# Minibinder variants against a phosphotyrosine protein phosphatase I domain

The target was a phosphotyrosine protein phosphatase I domain-containing protein from unclassified Desulfuromonadales.

Target sequence: MKQRALFLCTDGSCLSPMAAALVNLDFGDRLQTFCAAVTLSSLDPHAAAVTAELGIDIARLAPAPLNHYEREPFDYVITLSDQATDRCPLYFGGVKRQPMSFSDPSLTKGSEEQILAAFRATRDILRQQLGDFFRQQLAQQ

Starting minibinder: MKEDIKKMLEVMKFAEDEMEPENLAYLVVNNFALLVKYYKLKDSKAVKKFKKLKKKVDSKIKISDEEALKFAYEGIKILKELKAE

This is the structural model for those sequences.
């Protein structure tokens, strides 16, 4: 039975769909991943672009609003921003509730190339840190 | 608080069919502990019962499926008692 991991970010435009997709890529044999947002927004096309470089189509992932999962049990609830951590309902407590805040690359100002570089850096940091976390969690089982 | 407990109980009901018994017991105990911490709950009858249950669960290295279900059901019952208070 796969363990269930929920990724929660502020608006669902980049962090939680990227995190869910990257963890699914690396751990999809052990984990089922889910993404949600405190206040839904449209997927950022830069998030779609940089995940497509890894062969992932996150445009097919629809982050859910908070109440969509209010009856769902999770083994992991990962909050990806301070606002997500503060707003995460108690009933999303799961077996393990883990804050892991990341900078929002959609706030980057500059040329298109500079914005994409910020999204790639965030993608790579998400993959590294979530990868380290889940490798440790799954090894302890 | 009571609405949070209601939703926690609904999640735990679904978890009975979706989670291994040991993880269900941890879900119940950890969510109850989050509730106590968040609302800064004082030692009522239900909270004292929970603290005893949590000590029993935390003292085990490994919990059999039968024992885990017993702990989970006990925790759910205590949570319902807290909601009724």
């Amino acid at each position: 039975m796969k363990q269930r991991a929920l990724f929660l970010c502020t608006d669902g435009s980049c962090l939680s769909p990227m995190a869910a997709a990257l963890v699914n890529l690396d751990f999809g044999d052990r984990l089922q991943t889910f993404c949600a947002a405190v206040t839904l927004s449209s997927l950022d096309p830069h998030a779609a672009a940089v995940t497509a470089e890894l062969g992932i189509d996150i445009a097919r992932l629809a982050p859910a609003p908070l109440n969509h999962y209010e009856r769902e049990p999770f083994d992991y609830v990962i909050t990806l921003s301070d606002q997500a951590t503060d707003r995460c309902p108690l009933y999303f407590g799961g077996v393990k509730r883990q804050p892991m805040s990341f900078s929002d690359p959609s706030l980057t100002k500059g040329s298109e190339e500079q914005i994409l570089a910020a999204f790639r850096a965030t993608r790579d940091i998400l993959r590294q840190q979530l990868g380290d976390f889940f490798r440790q969690q799954l090894a302890q089982q | 608080m009571k609405e949070d407990i209601k939703k926690m109980l609904e999640v735990m009901k679904f978890a009975e069919d979706e989670m291994e018994p040991e993880n269900l017991a941890y879900l119940v105990v950890n969510n109850f502990a989050l509730l106590v911490k968040y609302y800064k709950l004082k030692d009522s009858k239900a909270v004292k019962k929970f603290k005893k249950l949590k000590k029993k669960v935390d003292s085990k290295i490994k919990i059999s499926d039968e024992e885990a279900l017993k702990f989970a059901y006990e925790g759910i019952k205590i949570l319902k008692e807290l909601k009724a208070e």

All structures and binding outcomes here were computed, with no affinity measurements behind them.

## 1. L24F

L24F was predicted to bind more tightly than the starting design. Neither side chain at this helix 2 position kept in touch with the target. Elsewhere, binder E18 gained contact with target P73 and binder L34 lost target G93, but these shifts did not clearly explain the gain. F24 was carried forward.

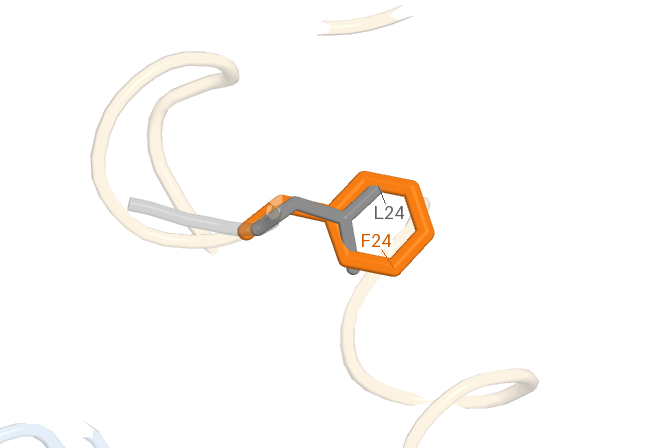
L24F, with the old side chain gray and the new one orange; target residues, blue in the close-ups, are too distant to appear here. Each close-up shows one of several predicted models, with close polar atoms joined by dashes; the text goes by what most predictions agree on, which may be fewer bonds.

## 2. Y38H

Y38H left predicted binding about the same. Both rings lay against target L90, suggesting that the smaller histidine could cover this leucine adequately from helix 2. Y38 stayed.

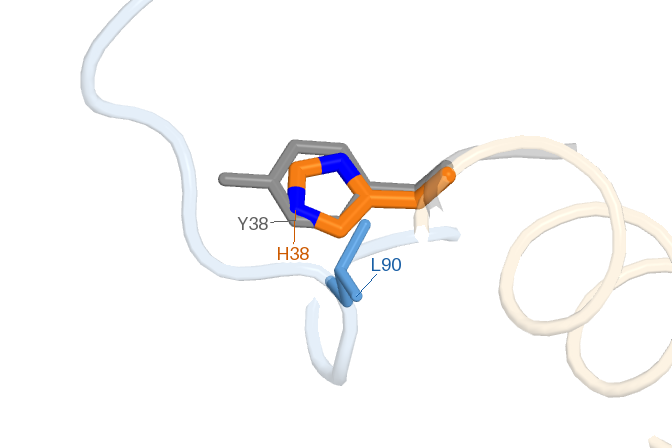
Y38H beside target L90.

## 3. K7E

With K7E, the design came out far behind in the prediction and could not be placed reliably on the target. From helix 1, K7 had formed a salt bridge with target E70 and rested against Y91. Reversing its charge probably replaced attraction to E70 with repulsion. K7 was retained.

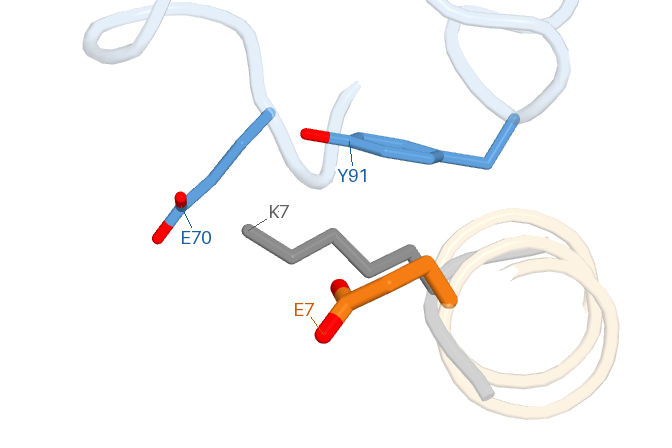
K7E with target E70 and Y91.

## 4. F14E and N30Y

The variant combining F14E and N30Y was predicted to bind much more weakly, with no dependable binding geometry. F14 in helix 1 had leaned on target R71, while N30 in helix 2 had hydrogen-bonded to the backbone of target V95. Losing the aromatic surface or replacing the small amide with a bulky ring could each have been responsible. Neither substitution was kept.

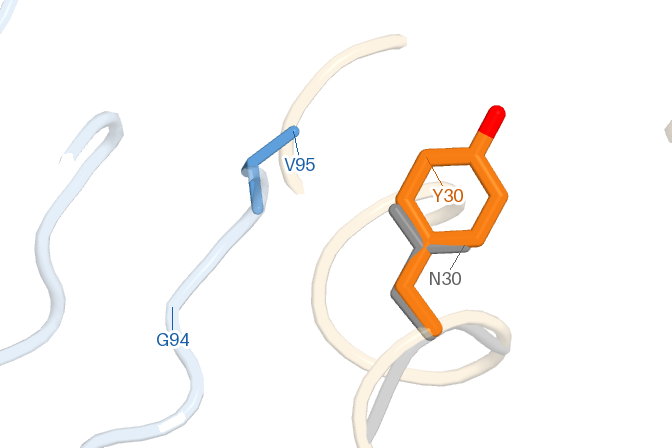
N30Y near target G94 and V95, with the variant overlaid on the earlier design's pose.

## 5. V11A and M19Y

Together, V11A and M19Y fell far behind in the prediction, leaving the binder's placement uncertain. V11 in helix 1 had touched target R71 and P73, and M19 in the following loop had touched P73 and D75. Alanine may have left a gap, or tyrosine may have fitted worse than flexible methionine. The effects could not be separated, and both were dropped.

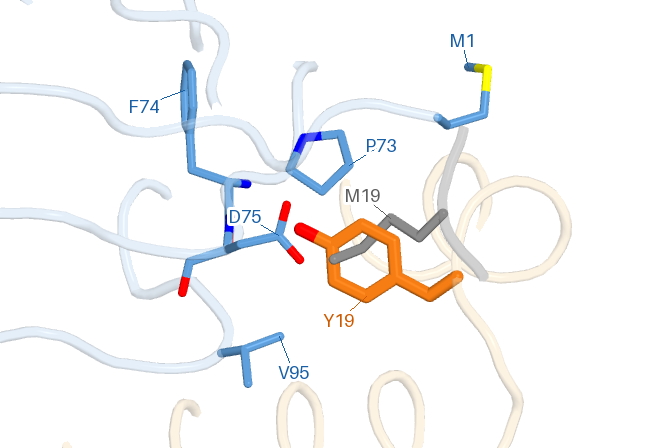
M19Y with target M1, P73, F74, D75 and V95.

## 6. D4K

D4K was predicted to bind far more weakly and yielded no trustworthy arrangement of the complex. D4, early in helix 1, had only rested against target L90, which did little to explain so large a loss. Lysine's length or opposite charge may have been unsuitable here. D4 remained.

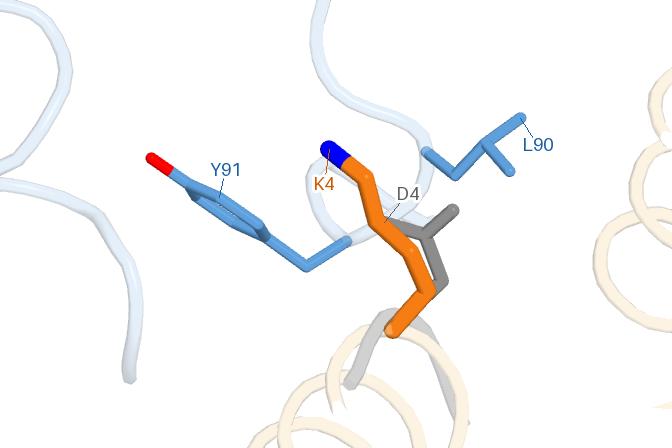
D4K near target L90 and Y91.

## 7. L34Q

The L34Q variant came out behind in the prediction. In the best design so far, L34 in helix 2 lay against target L90 and R97, and glutamine reached the same residues. A polar amide was probably a poorer match for L90 and the aliphatic part of R97. Leucine was kept.

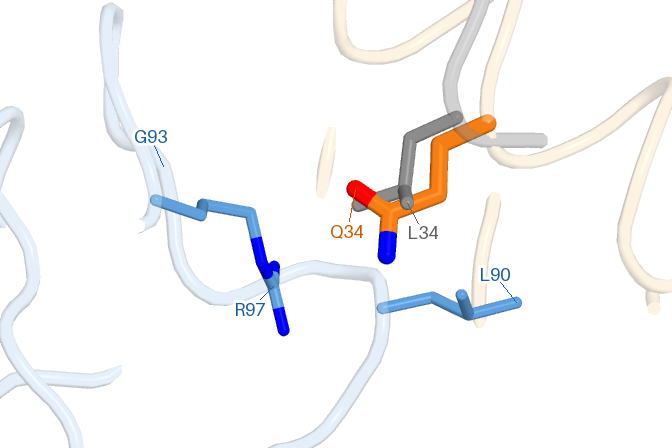
L34Q with target L90, G93 and R97.

## 8. N23R

N23R was predicted to bind much more tightly. N23 in helix 2 had hydrogen-bonded to target D75, whereas arginine formed a salt bridge with it and also lay against target V95. The gain likely came from pairing a positive charge with the carboxylate while a longer chain covered the valine. R23 joined F24 in the best design so far.

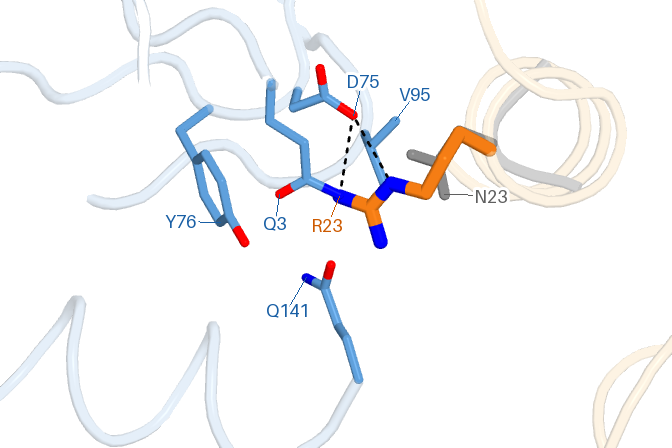
N23R with target Q3, D75, Y76, V95 and Q141.

## 9. K6R and E18R

K6R with E18R came out ahead in the prediction. Both sites were in helix 1, and position 6 had no lasting target contact before or after. R18 preserved the contact E18 had made with target P73 and added a salt bridge to E72, although it also approached the like-charged R4. The bridge was a plausible source of the gain, but neither substitution was tested alone. Both were carried forward.

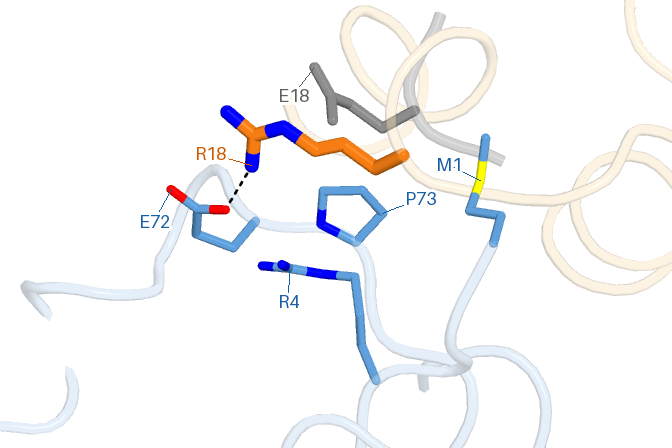
E18R with target M1, R4, E72 and P73.

## 10. K49E and K83Y

Combining K49E and K83Y made no real difference to predicted binding. These positions, in helices 3 and 4 respectively, engaged the target with neither their old nor their new side chains. Both lysines stayed.

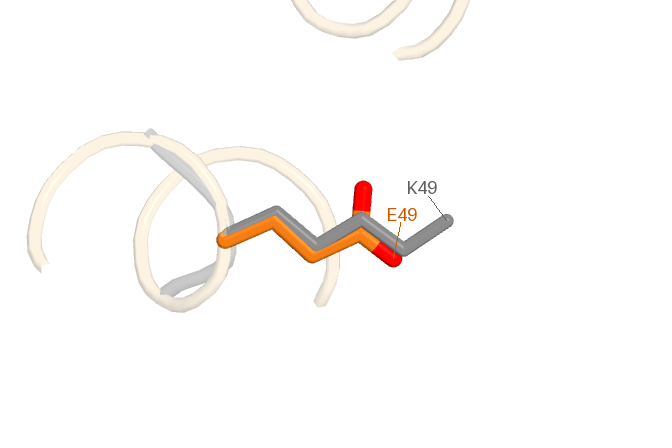
K49E, with no target residue near enough to draw.

## 11. M19W and N31I

The M19W and N31I variant was predicted to bind far more weakly. W19 added target F74 and V95 to the methionine's contacts with P73 and D75. In helix 2, I31 touched target G93 but could not make N31's hydrogen bond to the G94 backbone.

Binder F14 gained contact with target E72 and P73, and binder L27 with P73, while binder R18 lost its contacts, including the E72 salt bridge. The added packing apparently did not repay the lost polar interactions, though neither substitution could be blamed alone. The pair was discarded.

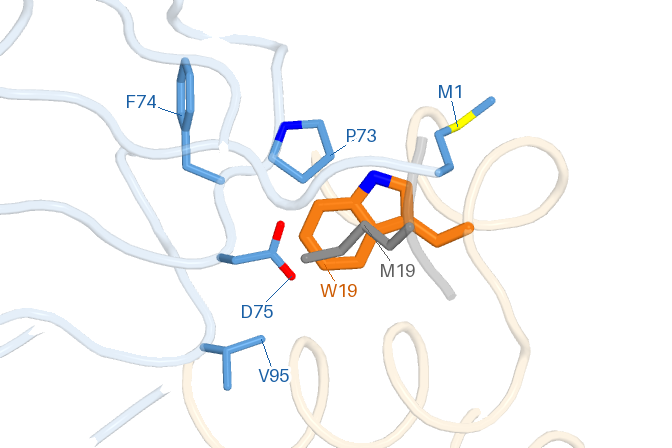
M19W with target M1, P73, F74, D75 and V95.

## 12. Y38H

Retested on the best design so far, Y38H again came out about level in the prediction. Histidine maintained the contact with target L90, while neighboring binder Y39 lost its own, suggesting some tolerance in how L90 was covered. The substitution was not adopted.

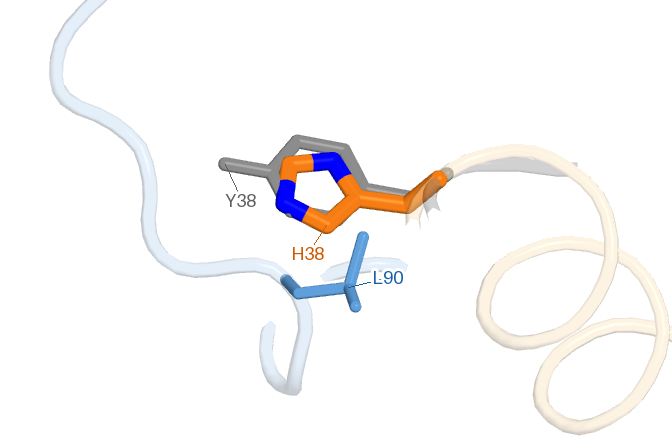
Y38H next to target L90.

## 13. Y38H and K51L

Pairing Y38H with K51L also left predicted binding essentially unchanged. H38 again touched target L90 while binder Y39 let go, and position 51 in helix 3 made no persistent contact as either residue. A new hydrogen bond from binder E20 to the backbone of target M1 brought no evident benefit. Neither substitution was retained.

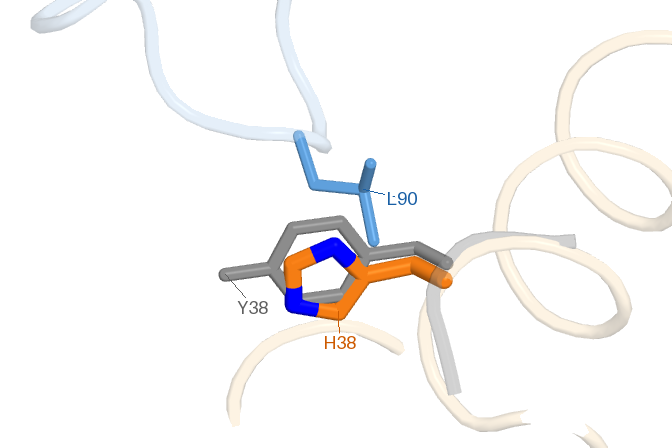
Y38H and target L90 in the double variant.

## 14. V11L and R23T

V11L together with R23T came out far behind in the prediction. L11 kept the valine's contacts with target R71 and P73 and added E72. R23 had bridged to target D75 and lain against Q3 and V95, but the short, neutral T23 only grazed D75 and V95.

Binder R18 also lost its bridge to target E72 and its proximity to R4, binder M19 lost D75, and binder L34 gained R97. Removing R23 was a likely cause, given the effect of N23R, but the larger L11 may have contributed. V11 and R23 stayed.

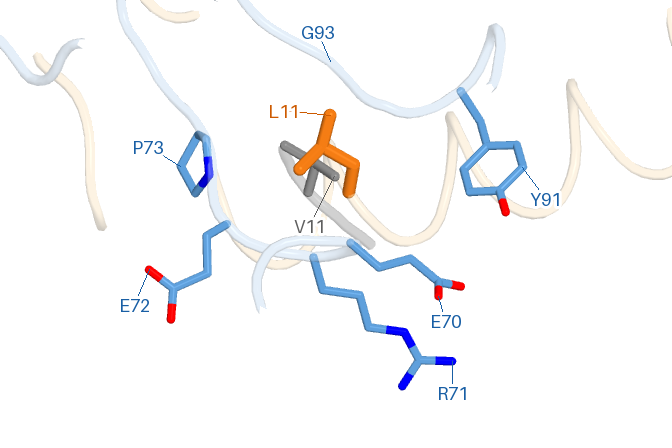
V11L with target E70, R71, E72, P73, Y91 and G93.

## 15. V36I

Predicted binding held about steady with V36I. Although it belonged to helix 2, this position made no sustained target contact, with or without the extra carbon. V36 was kept.

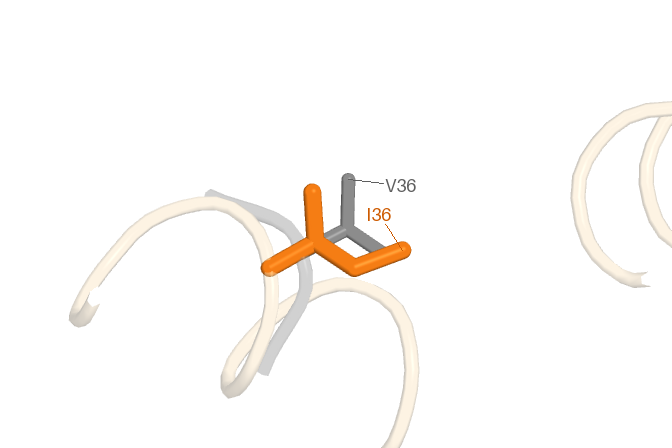
V36I, with no target residue within drawing range.

## 16. D58E

D58E neither gained nor lost appreciably in the prediction. It preserved the charge at a helix 3 site where neither residue engaged the target. D58 remained.

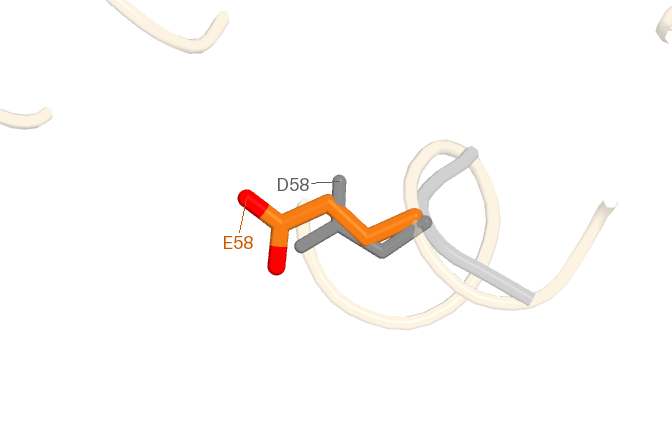
D58E, with no target residue close enough to show.

## 17. E20S and R23M

The variant with E20S and R23M was predicted to bind more weakly. In the binder's loop, E20 had rested against target M1, which serine only brushed. M23 still reached target V95 but lost Q3 and the salt bridge to D75. This fitted the idea that position 23 benefited from charge as well as length, although E20S could have shared in the loss. Both were dropped.

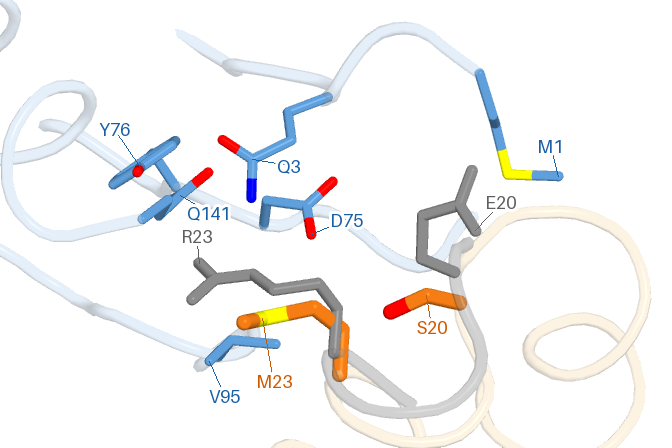
R23M and E20S with target M1, Q3, D75, Y76, V95 and Q141.

## The final design and what the target favored

The best design overall carried K6R, E18R, N23R and L24F. It was predicted to bind much more tightly than the start, with a confidently modelled interface.

Final sequence: MKEDIRKMLEVMKFAEDRMEPERFAYLVVNNFALLVKYYKLKDSKAVKKFKKLKKKVDSKIKISDEEALKFAYEGIKILKELKAE

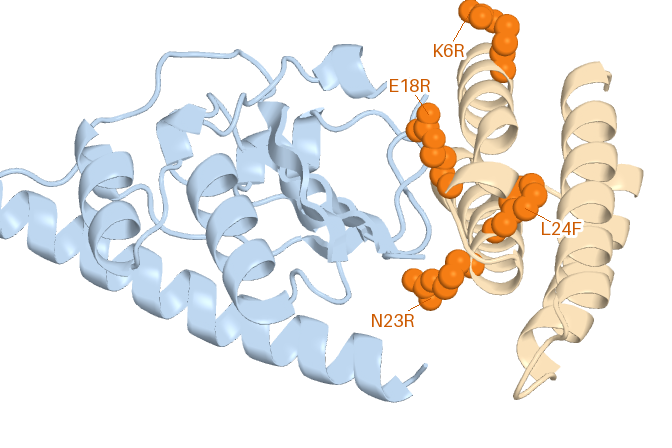
The final complex, with the target pale blue, the binder pale orange and side chains that differ from the start as orange spheres.

The predictions favored positive binder side chains facing the target's acidic loop residues. The clearest cases were R23, which paired with D75 while covering V95, and K7 opposite E70. R18 opposite E72 fitted the pattern, though it was introduced alongside R6. Binder E10 supplied the reverse pairing with target R71, but was never varied.

Around target L90, the predictions preferred binder L34 to glutamine and D4 to lysine, and accepted either tyrosine or histidine at position 38. Binder M8 and Y39 also contacted L90. Binder V11, F14, A15 and M19 covered the stretch from target R71 to D75, while the amides of binder N30 and N31 hydrogen-bonded to the backbone of target V95 and G94. Evidence for keeping V11, F14, M19, N30 and N31 came only from paired substitutions. F24 was favored for reasons the contacts left unclear.

Overall, the predictions argued against reversing the charge at position 4 or 7, removing R23 or making position 34 polar. Variants that put large rings at position 19 or replaced the backbone-binding asparagines also fared poorly, and extra contacts alone did not ensure a better predicted binder.